The target is a DNA/RNA non-specific endonuclease from Alphaproteobacteria.

Target sequence: MAPQHERFNQSSRKGLWGELENLVFDQADLKDLKLSVVGGPVFGTEDIEYRDALIPRSFWKMIAYLGKDDRLRCAAFILSQEKLLNDLESLDLDPFRIYQVSLAELARKTELNFDLLSGADIISRPELVTRPVGPESLVDTTKAVTEIRSERDIRL

Starting minibinder sequence: SSEDKELKEYLKILKTLFPKYRFIVIPDKDYSEEELEEAKKKLKYYYEKNKKEKKIVIVVSNKKLYKELTHIFGDIIFAFVEPLEE

Structure prediction before any mutation:
Amino acid sequence: MAPQHERFNQSSRKGLWGELENLVFDQADLKDLKLSVVGGPVFGTEDIEYRDALIPRSFWKMIAYLGKDDRLRCAAFILSQEKLLNDLESLDLDPFRIYQVSLAELARKTELNFDLLSGADIISRPELVTRPVGPESLVDTTKAVTEIRSERDIRL
Amino acid sequence: SSEDKELKEYLKILKTLFPKYRFIVIPDKDYSEEELEEAKKKLKYYYEKNKKEKKIVIVVSNKKLYKELTHIFGDIIFAFVEPLEE
Repeated sequence: MAPQHERFNQSSRKGLWGELENLVFDQADLKDLKLSVVGGPVFGTEDIEYRDALIPRSFWKMIAYLGKDDRLRCAAFILSQEKLLNDLESLDLDPFRIYQVSLAELARKTELNFDLLSGADIISRPELVTRPVGPESLVDTTKAVTEIRSERDIRL
Repeated sequence: SSEDKELKEYLKILKTLFPKYRFIVIPDKDYSEEELEEAKKKLKYYYEKNKKEKKIVIVVSNKKLYKELTHIFGDIIFAFVEPLEE
């Protein structure tokens, strides 16, 4: 069993990343519990060149779901692993960062086109949010990119 | 219902988001252990033969299978889509 794999699996960010769609399932306002998840790698054009292979520094995930009002909602996230690549021999600190992002920001990072879903983007359309940030959250909800450190920082 | 209509429209949007991608749809069913291993082997073979030249979206309607596949193939685009009623 690889020690790096164990530390990644034990990271609070790894756990939070894996539970994102479960937070949608846990919302009381979703009678059908129907969702769609799309995700993949983010390859940075300004990132450090890799010698033997292209190793993605970031991954993205977009969760689409229906509320009781039958309106489609999209919540997008980016997981950054840049610190892990720079410190592969030592995991003294949690190297992962999770960001909740607008679809416009996701489109820019991935070079994909999410324009048809812009009306469902809960970051750009805050009237769609049914699960606001928790009371102790320090997240600035006016920003298109916010760092998520726990469940209380997530809007759905 | 109107919620099924919204999900069908979402699936159409997914195909327009990835116009240069090949879609591989894995049907929803109760997979035996043998069927799961066969599906993983076929996907791994296809991935290894095409990883630099083809853009692939794998559409999965079984939540358990989706989580297993994303654990194995972390650098492919996966779409989990709730199964639609007939």

All structures and binding outcomes here are computed predictions, not measurements.

## Variant 1

How do the mutations S2F, Y66N and G74S affect the starting binder, the initial template?

The variant underperforms in silico. In the template, helical Y66 rests against target V37, while S2 and G74 only graze target D70 and F59, respectively. Losing the aromatic ring may matter, but the variant cannot be placed reliably, and no mutation is tested alone.

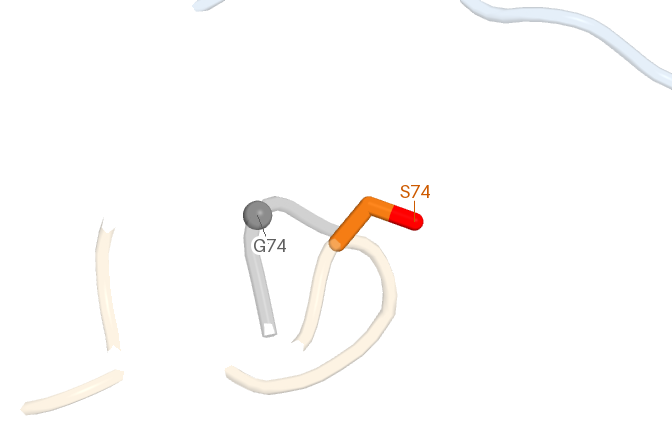
G74S overlaid on the template's pose, with old in gray, new in orange and no target residue (otherwise blue) near enough to draw. Only one of the repeated predictions is pictured each time, with dashes for its possible hydrogen bonds; only those that persist from model to model count as bonds in the text.

## Variant 2

What happens with Y10W and I13M in the first helix, plus I76G in a loop?

The combination ranks worse. The template's Y10 lies against target S36, M62, A64 and L117, I13 also meets target L117, and I76 skims target G39, G40 and P41. Disturbed packing or a looser loop could be responsible, though the variant's pose is uncertain.

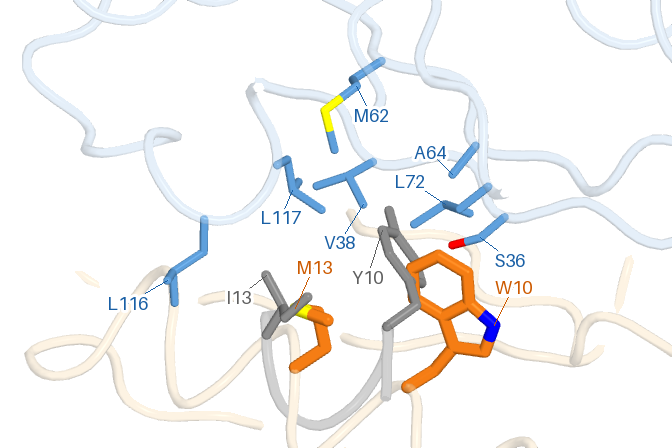
Y10W and I13M overlaid on the template's pose, near target S36, M62, A64 and L117.

## Variant 3

What does the charge reversal E82K do?

It is predicted to be beneficial. Loop residue E82 leans on target K34, whereas K82 packs against target L35 and forms a backbone-to-backbone hydrogen bond with it. This seems to extend the neighboring strand pairing, outweighing the packing lost by binder Y10, I13 and F80 on target A64, L117 and L35, respectively. E82K enters the template.

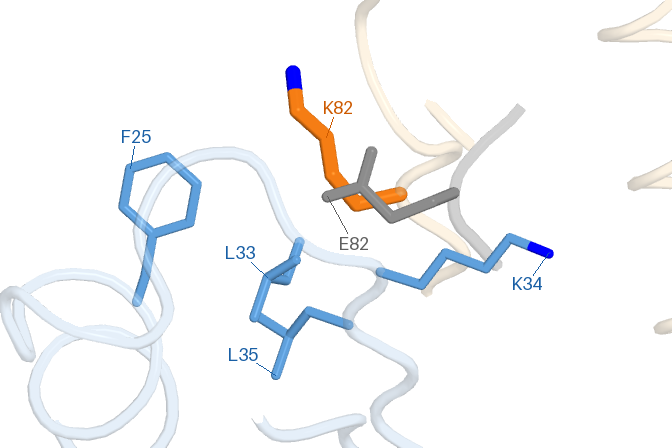
E82K beside target L33, K34 and L35.

## Variant 4

How does the loop mutation K54Y fare?

It ranks far worse and is dropped. K54 has no stable target contact in this template, and the variant has no dependable pose, so the contacts leave the large decline unexplained.

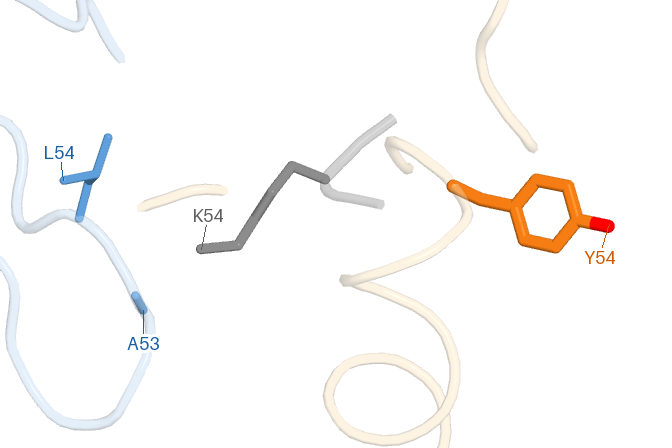
K54Y overlaid on the template's pose, near target A53 and L54.

## Variant 5

What follows from Y10K in the first helix?

The variant is a better predicted binder and becomes the template. Y10 by now only brushes target K34 and S36, while K10 hydrogen-bonds to S36. A flexible side chain ending in an amine may reach this polar residue more easily than a rigid ring does.

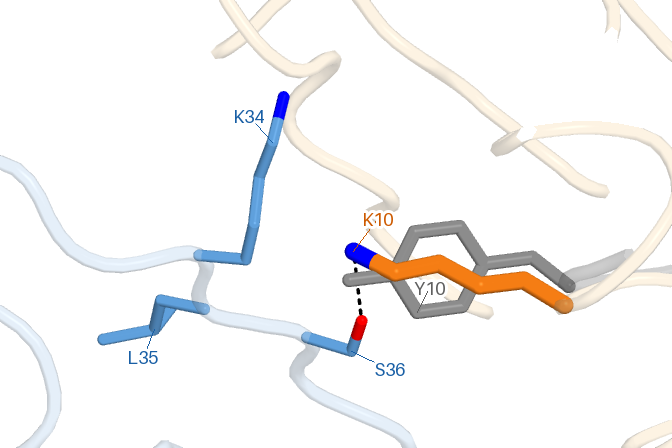
Y10K with target K34, L35 and S36.

## Variant 6

Does L84F, near the binder's C-terminus, change the prediction?

It is predicted to be neutral, and L84 stays. The leucine lies against target K34. The phenylalanine meets target E21 instead, while binder P83 takes over at K34, apparently an even trade.

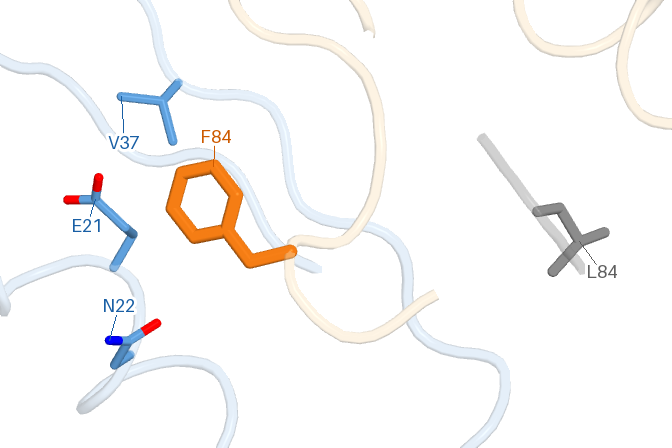
L84F near target E21, N22 and V37, with the old binder overlaid on the new pose.

## Variant 7

What is the joint effect of E6D and L17I in the first helix and I77H in a loop?

The variant outperforms the template in silico, and all three mutations are kept. D6 loses E6's faint touch on target K34. Like L17, I17 contacts target F114, but it exchanges target L117 for L112 and adds a backbone hydrogen bond with target N113. H77 keeps I77's contact with target W60 and also reaches G40 and P41.

Elsewhere, binder I13, L14 and K54 settle against target L117, V38 and F43, respectively. Broader coverage of this largely nonpolar surface probably helps, though no single mutation can be credited.

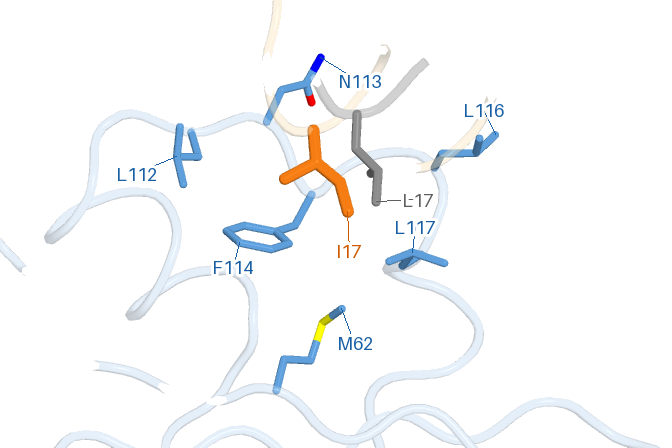
L17I among target L112, N113, F114 and L117.

## Variant 8

Where do the loop mutations Y21L, I76E and H77I leave the design?

It is a far poorer predicted binder, so the template stands. There, Y21 meets target L112, H77 covers target G40, P41 and W60, and I76 grazes target G39 to P41. The variant yields no trustworthy pose, so lost rings, added charge or both could be responsible.

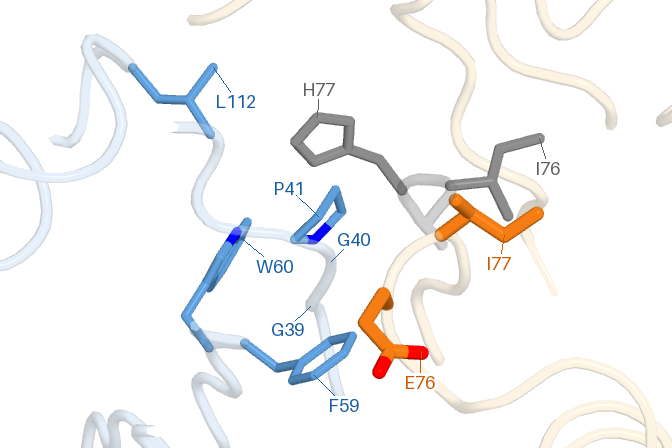
I76E and H77I overlaid on the template's pose, near target G40, P41 and W60.

## Variant 9

How does G74L in a loop, paired with F78H in the third strand, compare?

The pair is computed to be favorable and is carried forward. G74 hardly reaches target F59, whereas L74 packs against it. H78 keeps F78's backbone pairing and packing with target G39 and adds a hydrogen bond to that residue's backbone, but gives up target V38 and G40. Binder H77 also leaves G40. The gain may come from the new hydrophobic contact, the hydrogen bond or both.

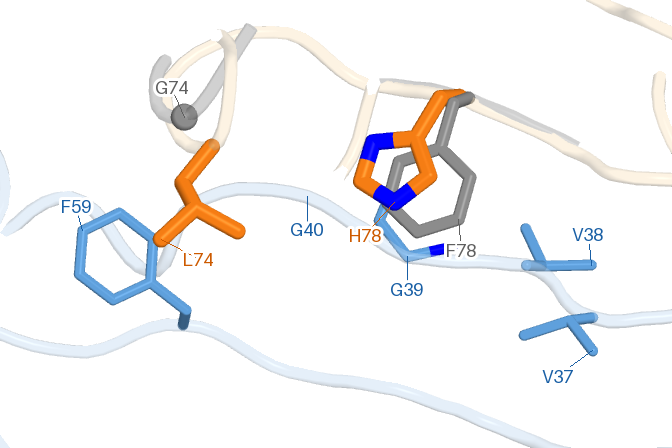
F78H and G74L with target V38, G39, G40 and F59.

## Variant 10

What does I76E do on its own?

It is predicted to be strongly deleterious and is discarded. Both side chains only skim target G39, G40 and P41, but binder H77 loses its packing against target W60. A carboxylate beside this nonpolar patch may unsettle the loop, and may also have contributed to the result of variant 8.

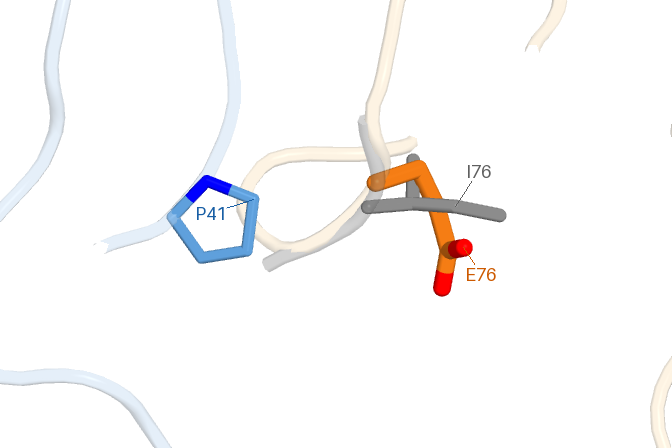
I76E beside target P41.

## Variant 11

Does the conservative mutation K54R make a difference?

It ranks about the same, so K54 remains. Either residue rests on target F43, suggesting that their long, positively charged side chains serve equally well.

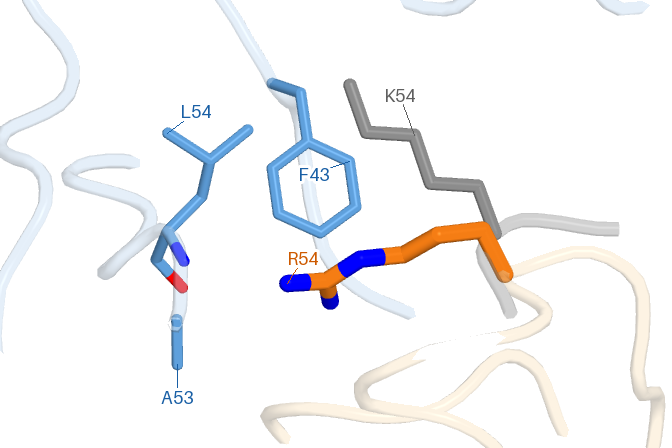
K54R with target F43, A53 and L54.

## Variant 12

What comes of removing a loop charge with D75N?

The mutation is computed to be neutral and is not adopted. D75 lightly touches target P41, F43 and F59, while N75 sits against target P56. Binder K51 and K54 gain contacts with target D52 and L54, respectively, but H78 loses its extra hydrogen bond to target G39. These changes may cancel.

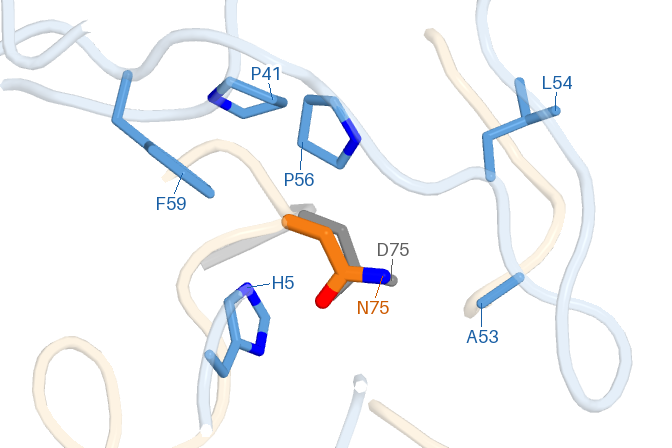
D75N near target P41, L54, P56 and F59.

## Variant 13

How do K67R in the third helix and F80L in the third strand perform?

Together they underperform in silico, and neither is kept. K67 has no lasting contact, and R67 only brushes target N22. L80 preserves F80's backbone bond with target V37 but loses the packing against it, and H78's extra bond to target G39 disappears. New contacts from binder H77 to target G40 and binder K82 to target L33 seem not to compensate.

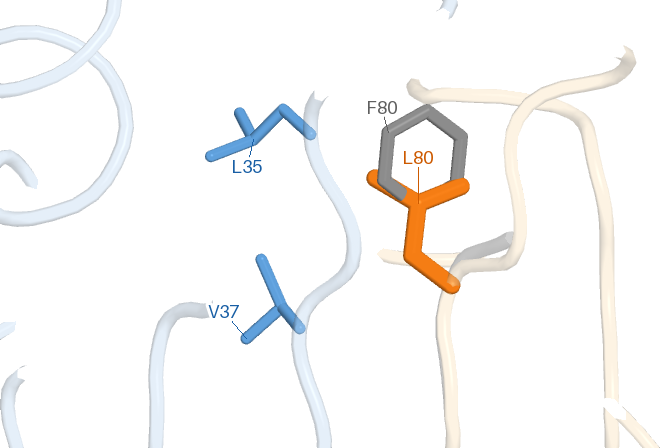
F80L beside target L35 and V37.

## Variant 14

What about a small polar side chain, with I76T?

It is computed to be unfavorable, so I76 stays. Threonine grazes target G39, G40 and P41 just as isoleucine does, and binder H77 even regains target G40, so the contacts do not explain the decline. Taken with I76E, it suggests a preference for a hydrophobic residue here.

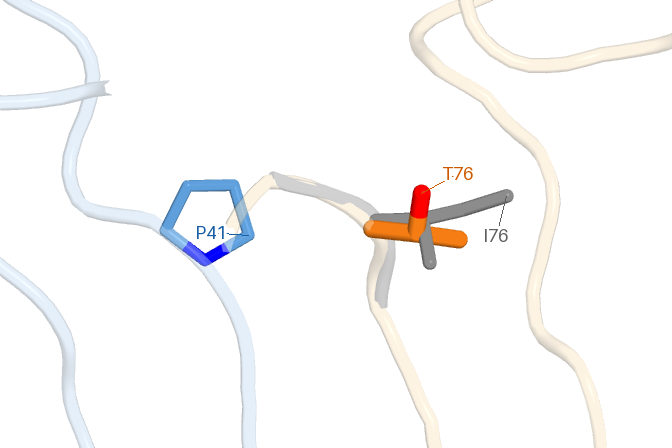
I76T next to target P41.

## Variant 15

How does the binder respond to K8Q in the first helix?

The variant ranks level with the template, which is retained. Neither residue makes a persistent target contact, which probably explains the tolerance.

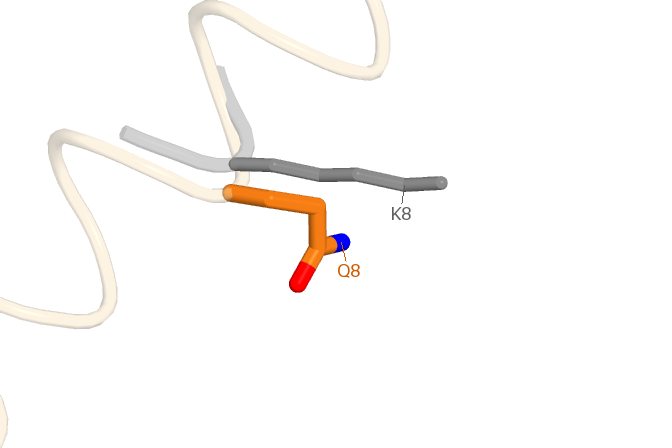
K8Q, with no target residue near enough to draw.

## What the predictions favor

The best design carries E6D, Y10K, L17I, G74L, I77H, F78H and E82K. It ranks far better than the start and has a confidently predicted interface.

Final sequence: SSEDKDLKEKLKILKTIFPKYRFIVIPDKDYSEEELEEAKKKLKYYYEKNKKEKKIVIVVSNKKLYKELTHIFLDIHHAFVKPLEE

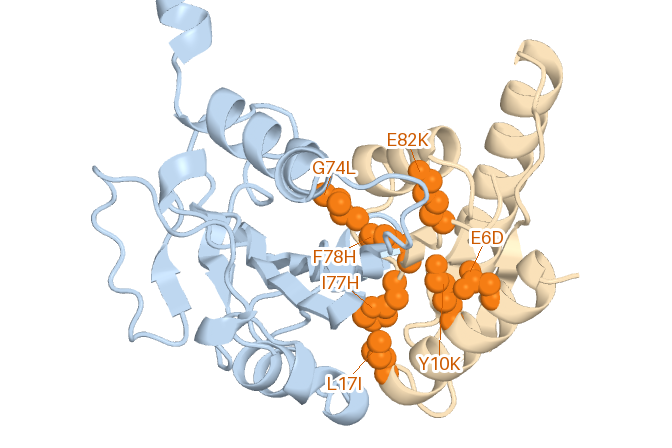
The final complex, with the target pale blue, the binder pale orange and side chains that differ from the start as orange spheres.

The predictions favor a binder strand paired with the target's strand, backbone to backbone, from binder H78 to target G39 and binder F80 to target V37. The preferred designs have a hydrogen-bonding side chain at 78 and an aromatic ring at 80, with small A79 against target V38. Binder Y66 also covers target V37 and hydrogen-bonds to target E21.

Around this pairing, they favor hydrophobic and ring-bearing side chains. Binder L14, I17, F18 and Y21 collectively cover target V38, W60, L112 and F114, binder L74 meets target F59, and binder H77 meets target P41 and W60. Lysine suits binder positions 10 (finally resting on target K34) and 82, and either lysine or arginine suits 54.

The predictions argue against tyrosine at binder position 54 and against polar or especially acidic residues at 76, although neither position looks important from its contacts when mutated that way. Removing the rings at binder positions 21, 66, 77 or 80 also looks risky, though that evidence comes only from combined mutations.